User: The target is an archaeal DUF86 domain-containing protein, possibly just one domain of it, and the binder is a nanobody.

Target: MNRDYKLFIEDIKKSIEQIEKYVRDISEEGFKRDLKIQDAVIRRLEIIGEASKKIPKSVRNVNKHINWEALSRYRDFIVHSYFEASLNRIWKRAKEELPKLKDDFKNIKLL

Starting nanobody: QVQLQESGGGLVQPGGSLRLSCAASGFPKLYPLDYWVRQAPEKGLEWVSTILYYSGSTYYKDSVKGRFTVSRDNAKNTLYLQMNSLKPEDAAQYYCAKVTRSDDDHGDWSVSRGQGTQVTVSS

Backbone model:
Amino acid sequence: MNRDYKLFIEDIKKSIEQIEKYVRDISEEGFKRDLKIQDAVIRRLEIIGEASKKIPKSVRNVNKHINWEALSRYRDFIVHSYFEASLNRIWKRAKEELPKLKDDFKNIKLL
Amino acid sequence: QVQLQESGGGLVQPGGSLRLSCAASGFPKLYPLDYWVRQAPEKGLEWVSTILYYSGSTYYKDSVKGRFTVSRDNAKNTLYLQMNSLKPEDAAQYYCAKVTRSDDDHGDWSVSRGQGTQVTVSS
Repeated sequence: MNRDYKLFIEDIKKSIEQIEKYVRDISEEGFKRDLKIQDAVIRRLEIIGEASKKIPKSVRNVNKHINWEALSRYRDFIVHSYFEASLNRIWKRAKEELPKLKDDFKNIKLL
Repeated sequence: QVQLQESGGGLVQPGGSLRLSCAASGFPKLYPLDYWVRQAPEKGLEWVSTILYYSGSTYYKDSVKGRFTVSRDNAKNTLYLQMNSLKPEDAAQYYCAKVTRSDDDHGDWSVSRGQGTQVTVSS
């Protein structure tokens, strides 16, 4: 079994936990005013997206409860909205989507 | 209100280079990110590049990674896009954009962009 993909899974898990910590005690308005937190969350979302692309198809096929296509495009959502409010999307992902993703990765099956 | 003015477009041969500039005025102090987008004839807007205000981290569309470089001069309030190894596929109207908030904004964001600058790549 190639150990390299397990490191990418750990990068994803760590990044999810870090985003959770960054946004745990702030409001949406607080997030929108804090450039440091914004940068940190965006960086972690990019790590998740890039690491997910490195997960082998065999691992993805036994973990279909995870939407791998959506993860692989995580950094693309930063600006793919074509002048839509990208920060609203980033906040929603960090606050609402990632807790569900965290649970999905707790049960990830390794090969 | 924020006003953005792009410049630096023109006609260039394949493999050539151009440097785009985006001058901003009336811009509020808080803007979390700047980005470049482009639009070819008969196509929608396409994201090209992003730079974050605080960290200066940069992100690129895969097809331009390694060829384009976004940068910013905060003292001049100017965003740049250095475009190298230009291809016919890069021909488009290029726009800079900023995400901004109004002065009394409670979570309302808007996006400002300029009129764009044309990049033409021809043999």

What is the site like?

Advisor: It is a helical surface mixing charged residues, such as Asp39 and Glu46, with hydrophobic ones, such as Leu35 and Ile42. None of these binders has been made or tested; all structures and outcomes are predictions. Numbering is sequential along each chain, not by an antibody scheme. Each candidate changes the parent, meaning the best nanobody so far.

User: Binder Tyr54, in CDR2, rests against target Lys36 and Asp39, with a backbone hydrogen bond to the latter. Could p.Tyr54Arg cost some predicted grip?

Advisor: Yes, the modelled grip loosens. No reliable pose emerges, but a flexible arginine may be a poor substitute for the ring's flat packing surface.

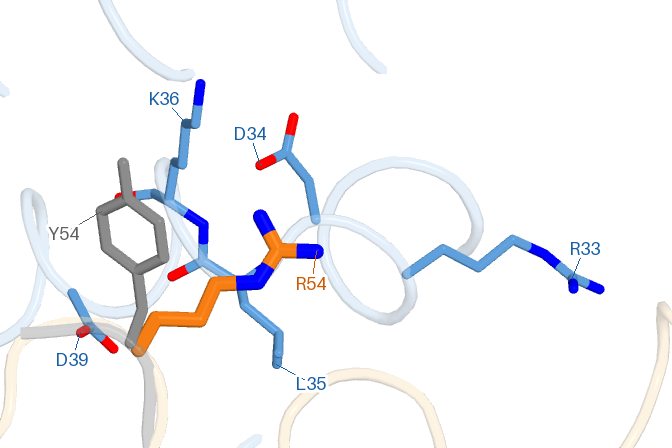
The p.Tyr54Arg change is overlaid on the parent's pose, with the old side chain gray, the new one orange and target residues, including Lys36 and Asp39, blue. Dashes in these pictures mark polar contacts in a single prediction; the text goes by what most predictions agree on, which may be fewer bonds.

User: I only have budget for predicted improvements. Does p.Pro32Leu qualify? This CDR1 proline grazes target Leu35, Gln38 and Asp39.

Advisor: It doesn't; expected binding goes down. The complex is too uncertain to read, though proline's rigidity may help shape the loop.

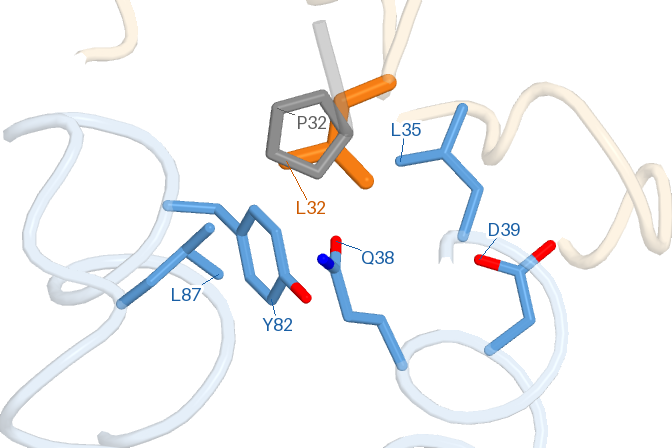
The p.Pro32Leu change appears with target Leu35, Gln38 and Asp39.

User: Binder Leu30 touches target Leu35, and binder Leu52 lies against target Asp39 and Ile42. True or false: p.Leu30Asp + p.Leu52His would outperform the parent.

Advisor: False, it is predicted to underperform, with no dependable pose. Both changes make hydrophobic contact residues polar, so either could be responsible.

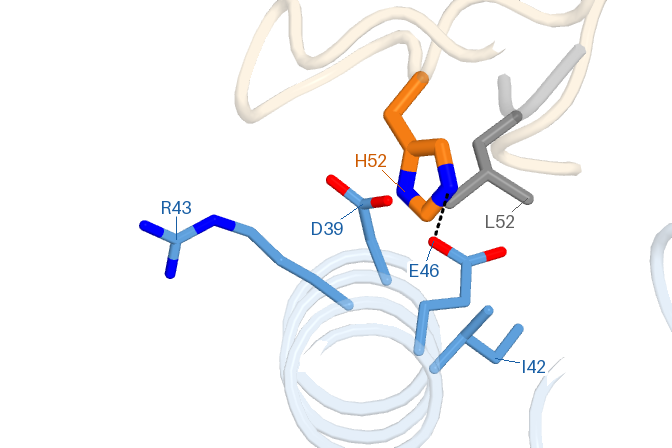
The p.Leu52His change is shown near target Asp39 and Ile42.

User: Binder Tyr59 in CDR2 meets target Ile42 and Glu46, while Gly107 in CDR3 skims target Glu29 and Lys32. Would p.Tyr59Met + p.Gly107Pro help or hurt?

Advisor: Help, by prediction, and this becomes the parent. Met59 contacts target Glu46, and Pro107 brushes target Lys32 and Arg33. Binder Lys65 gains a salt bridge to target Glu50, and binder Asp104 a backbone hydrogen bond to target Arg33, while binder Tyr35 and Val37 leave target Phe83. Methionine may fit more easily, or proline may steady CDR3; this pair cannot separate the two.

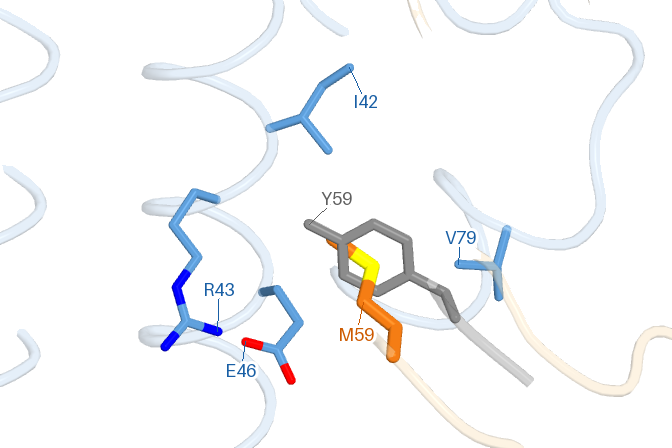
The p.Tyr59Met change is drawn with target Ile42 and Glu46.

User: Binder Ser55 hydrogen-bonds to target Asp39 through backbone and side chain, and binder Asp104 has that new bond to target Arg33. Could p.Ser55Gly + p.Asp104Ala weaken the predicted hold?

Advisor: Yes, the computed hold weakens. Gly55 makes no lasting contact and Ala104 only grazes target Arg33. Binder Tyr53 gains a backbone hydrogen bond to target Asp39, apparently too little to offset the combined losses.

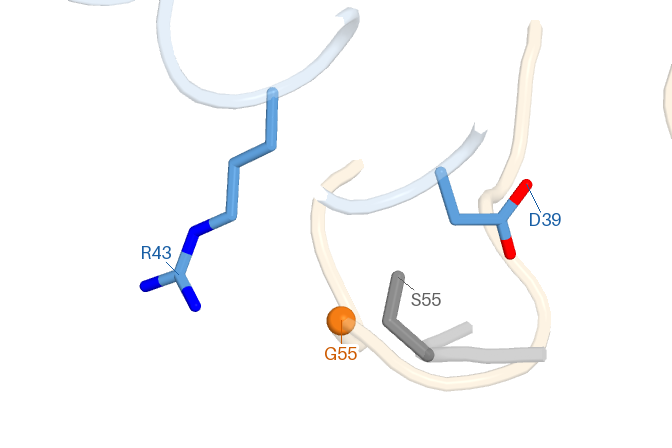
Target Asp39 and Arg43 accompany p.Ser55Gly.

User: Binder Pro32 now sits against target Leu35, and binder Ser55 still bonds to target Asp39. Does p.Pro32Leu + p.Ser55Gly merit my budget?

Advisor: It doesn't; predicted binding falls sharply, leaving no trustworthy pose. Loosening two loops together may be the cause.

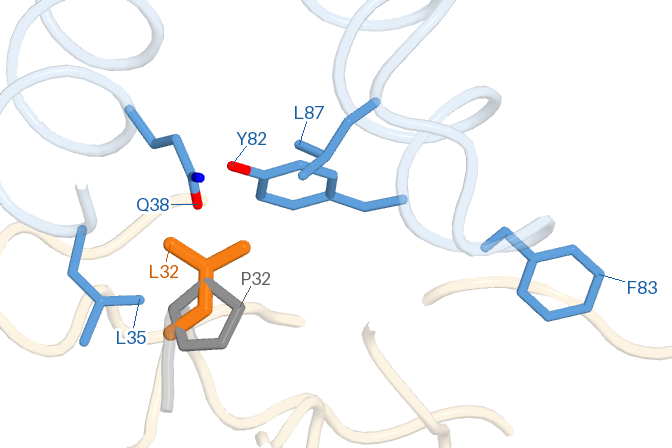
The p.Pro32Leu change is seen with target Leu35, Gln38 and Tyr82.

User: Binder Met59 leans on target Glu46. True or false: p.Met59Asn would beat the parent.

Advisor: False, the two are predicted to roughly tie, so methionine stays. Asn59 contacts target Glu46 and Arg75, suggesting that this position need not be hydrophobic.

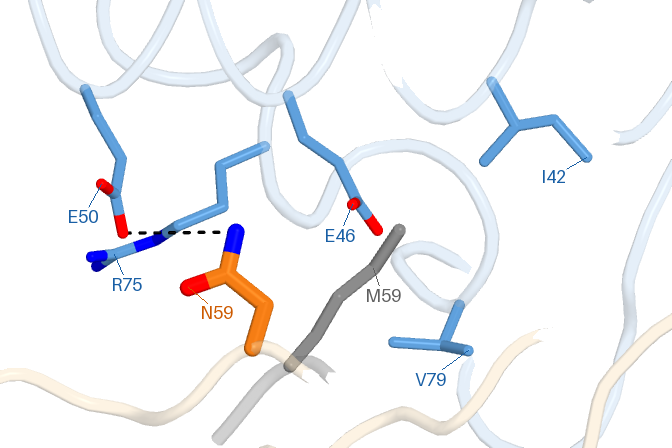
The p.Met59Asn change appears beside target Glu46 and Arg75.

User: Binder Leu52 covers target Asp39 and Ile42, while Ser57, also in CDR2, just reaches target Arg43. Would p.Leu52Glu + p.Ser57Tyr help or hurt?

Advisor: Hurt, and badly, according to the prediction. No convincing pose remains. Glutamate near target Asp39 could be repelled, but neither change is isolated here.

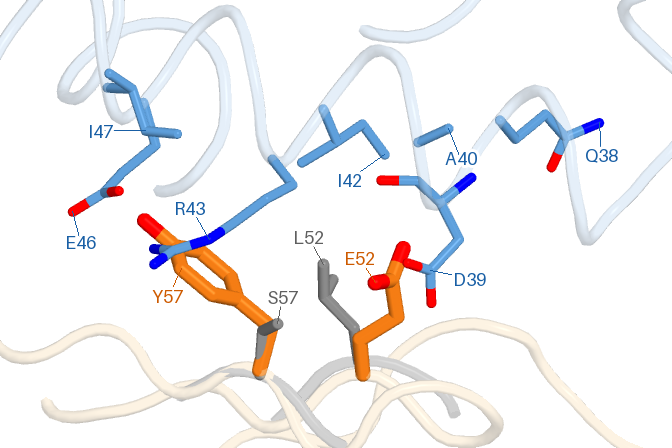
The p.Leu52Glu + p.Ser57Tyr candidate is overlaid on the parent's pose near target Asp39, Ile42, Arg43 and Glu46.

User: Binder Tyr35, in CDR1, now lacks a stable target contact. Could p.Tyr35His cost any modelled grip?

Advisor: No, the predicted grip tightens, and the change is carried forward. His35 settles against target Tyr82, perhaps because its smaller ring fits better beside that aromatic side chain.

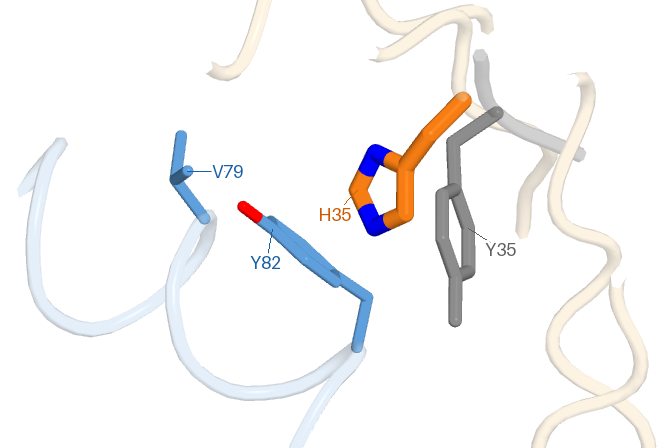
The p.Tyr35His change is shown with target Val79 and Tyr82.

User: Binder Leu52 now contacts target Asp39, Ile42 and Arg43, and Val111 in CDR3 touches target Tyr82. Does p.Leu52Arg + p.Val111Trp qualify for funding?

Advisor: It doesn't; computed binding drops steeply, and the nanobody cannot be placed reliably. Arginine might be repelled by target Arg43, tryptophan might crowd target Tyr82, or both.

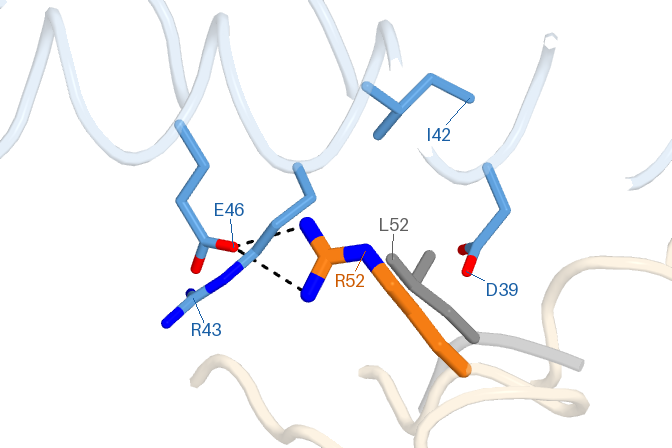
Target Asp39, Ile42 and Arg43 are drawn around p.Leu52Arg.

User: Binder Met59 still rests on target Glu46. True or false: p.Met59His would outperform the parent.

Advisor: False, it is expected to underperform by a wide margin. There is no firm pose to explain why. Since asparagine is tolerated, the rigid ring is a likelier problem than polarity.

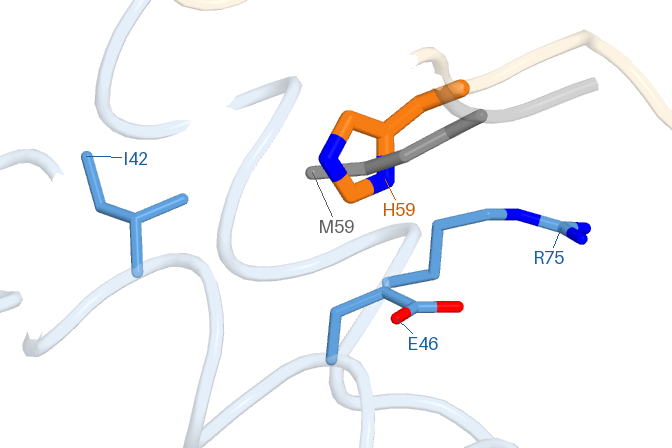
The p.Met59His change appears with target Ile42, Glu46 and Arg75.

User: Binder Ser57 only brushes target Arg43. Would p.Ser57Tyr alone help or hurt?

Advisor: Help, with a large predicted gain, making this the parent. Tyr57 lies against target Arg43 and Glu46 and hydrogen-bonds to the glutamate. Binder Trp109 gains a hydrogen bond to target Gln38, while binder Leu30 eases off target Leu35. Tyrosine seems to span a gap that serine cannot, which points to Glu52 as the liability in the earlier pair.

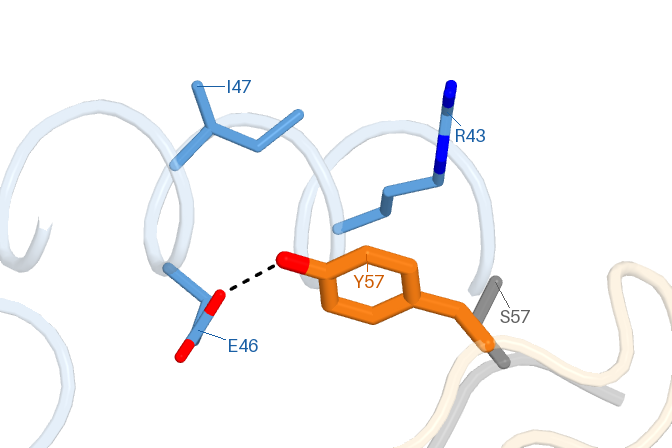
The p.Ser57Tyr change is shown beside target Arg43, Glu46 and Ile47.

User: In CDR3, Arg101 contacts target Leu35 near the like-charged target Arg33, and Val111 meets target Tyr82. Could p.Arg101Lys + p.Val111Ala loosen the predicted grip?

Advisor: Yes, it loosens in the model. Lys101 keeps the unfavorable charge without the packing, and Ala111 hardly reaches target Tyr82. Binder Leu45 also leaves that tyrosine, and binder His35 and Asp104 lose hydrogen bonds to target Ser81 and Arg33, respectively. Either smaller side chain could contribute.

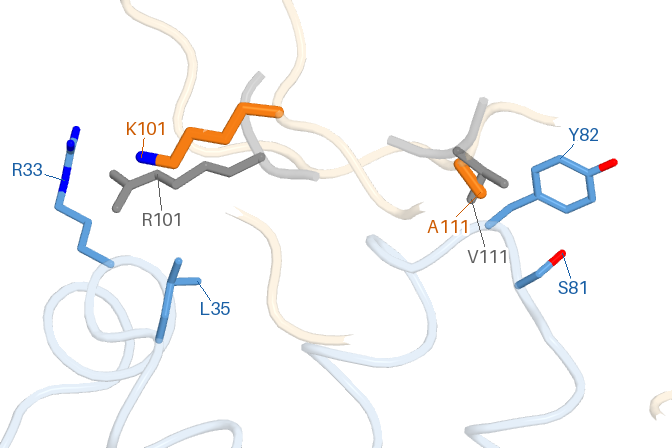
The p.Arg101Lys + p.Val111Ala changes appear with target Arg33, Leu35 and Tyr82.

User: Binder Pro32 remains against target Leu35. On this parent, does p.Pro32Leu make my budget?

Advisor: It doesn't; predicted binding goes down. Leu32 touches target Leu35, Asp39 and Tyr82. Binder Leu30 and Arg101 gain packing against target Leu35 and Arg33, respectively, while binder Leu45 leaves target Phe83. These mostly added contacts don't explain the decline; loop shape may again matter.

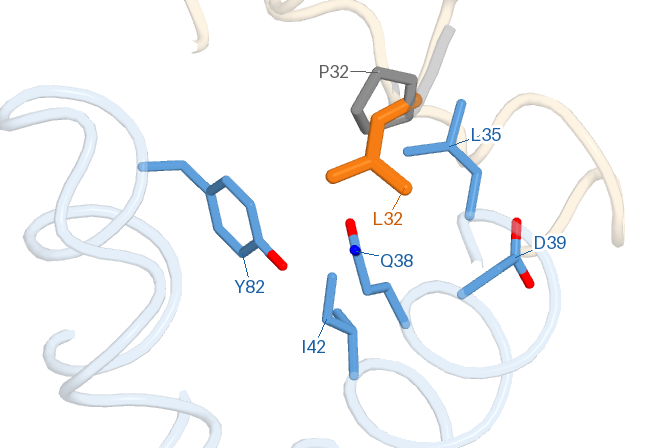
Target Leu35, Asp39 and Tyr82 are shown with p.Pro32Leu.

User: Binder Met59 now touches target Glu46 and Ile78. True or false: the reversion p.Met59Tyr would beat the parent.

Advisor: False, it is predicted to fall far behind. Tyr59 keeps both contacts, but binder Tyr57 loses its packing and hydrogen bond with target Glu46. A ring again seems awkward here, possibly displacing its neighbor, even though binder Asp62 escapes the like charge of target Glu50.

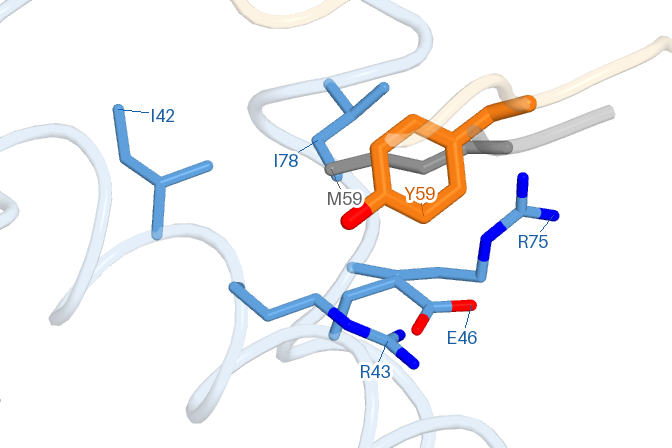
The p.Met59Tyr change is drawn near target Glu46 and Ile78.

User: Binder Leu30, in CDR1, now only grazes target Leu35. Would p.Leu30Phe help or hurt?

Advisor: Neither, really, in the prediction, so the parent stays. Phe30 makes the same glancing contact, suggesting a position at the rim of the interface.

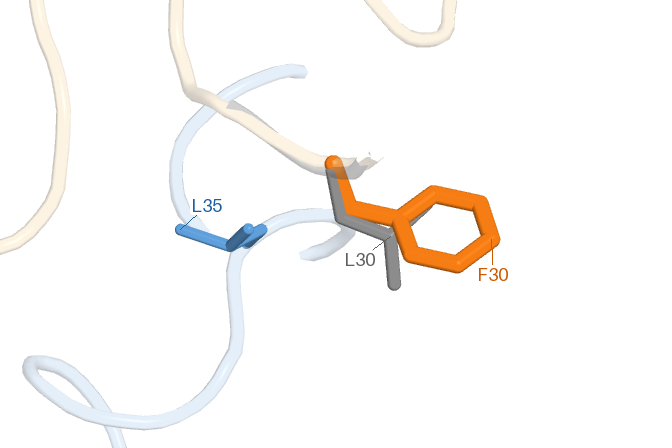
The p.Leu30Phe change appears beside target Leu35.

User: Could p.Leu30Met, at that same light contact with target Leu35, cost some predicted grip?

Advisor: No, the modelled grip stays about as before, and leucine is kept. Met30 also just skims target Leu35, so it probably buries little extra surface.

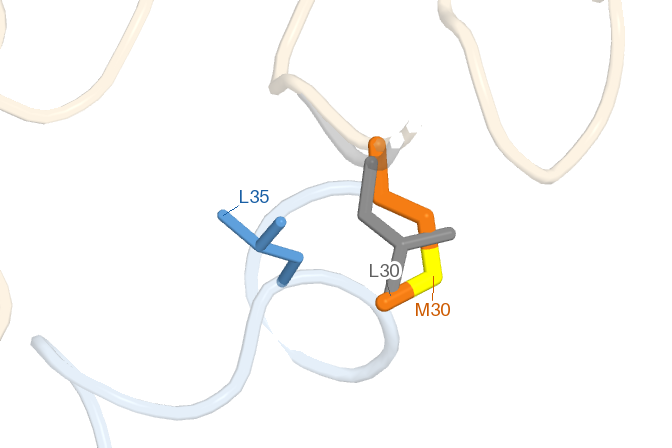
Target Leu35 is shown with p.Leu30Met.

User: Binder Tyr57 lies on target Arg43 and Glu46, hydrogen-bonding to the latter. Does p.Tyr57Ala qualify for my budget?

Advisor: It doesn't; expected binding drops greatly. Ala57 scarcely reaches target Arg43, and binder Trp109 loses its contact with target Ser81. Like serine, alanine appears too short.

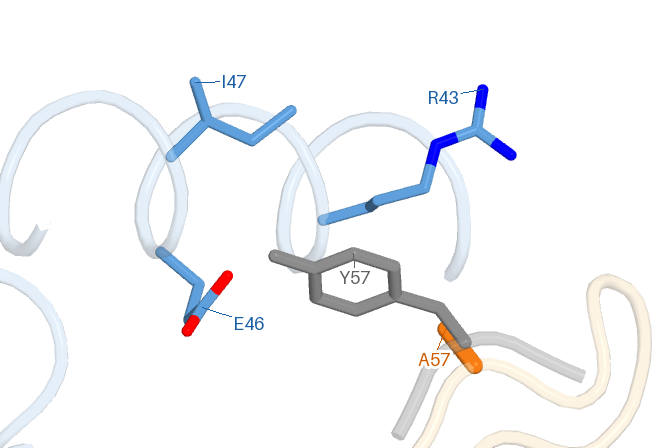
The p.Tyr57Ala change is seen with target Arg43 and Glu46.

User: Binder His35 hydrogen-bonds to target Ser81 and rests against target Tyr82. True or false: p.His35Trp would outperform the parent.

Advisor: False, it is predicted to underperform. Trp35 contacts target Tyr82 and Phe83 but lacks the hydrogen bond. Binder Leu45, Arg101 and Asp104 also lose interactions with target Tyr82, Leu35 and Arg33, respectively. Tryptophan, like tyrosine, may be too large here.

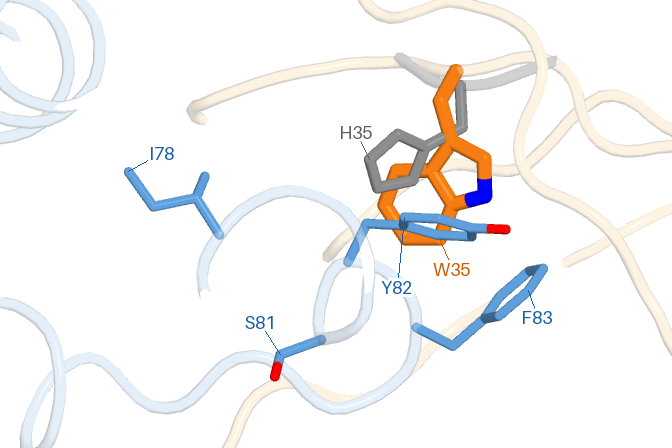
The p.His35Trp change appears with target Ser81, Tyr82 and Phe83.

User: Which design is best overall?

Advisor: The one carrying p.Tyr35His + p.Ser57Tyr + p.Tyr59Met + p.Gly107Pro, which is predicted to bind far better than the start.

Final nanobody: QVQLQESGGGLVQPGGSLRLSCAASGFPKLYPLDHWVRQAPEKGLEWVSTILYYSGYTMYKDSVKGRFTVSRDNAKNTLYLQMNSLKPEDAAQYYCAKVTRSDDDHPDWSVSRGQGTQVTVSS

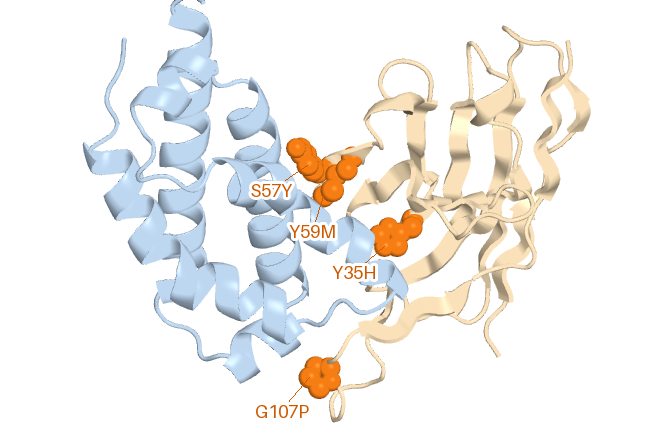
The whole final complex shows the target in pale blue, the binder in pale orange and the side chains that differ from the start as orange spheres.

User: What does this target want from a binder?

Advisor: The predictions favor a CDR2 that covers the target helix from Leu35 to Glu46. That means tyrosine at binder position 54 for packing, tyrosine at 57 to reach target Arg43 and Glu46, and a ring-free methionine or asparagine at 59. Binder Leu52 and Ser55 look worth keeping for hydrophobic contact and hydrogen bonding, though they are only ever changed in pairs.

Around target Ser81 and Tyr82, the models prefer a compact, hydrogen-bonding histidine at binder position 35, with binder Val37, Leu45 and Val111 also against the tyrosine. Binder Trp47 meets target Arg75 and Val79, and binder Trp109 meets target Ile42, Leu87 and Ile90, but neither is varied. Proline is favored over leucine at binder position 32, while binder Pro107 lies against target Lys32 and Arg33 with its own contribution unresolved.

The predictions argue against arginine at binder position 54, small residues at 57, aromatic rings at 59, larger rings at 35 and, less certainly, polar or charged residues at 52. Hydrophobic swaps at 30 are expected to make little difference.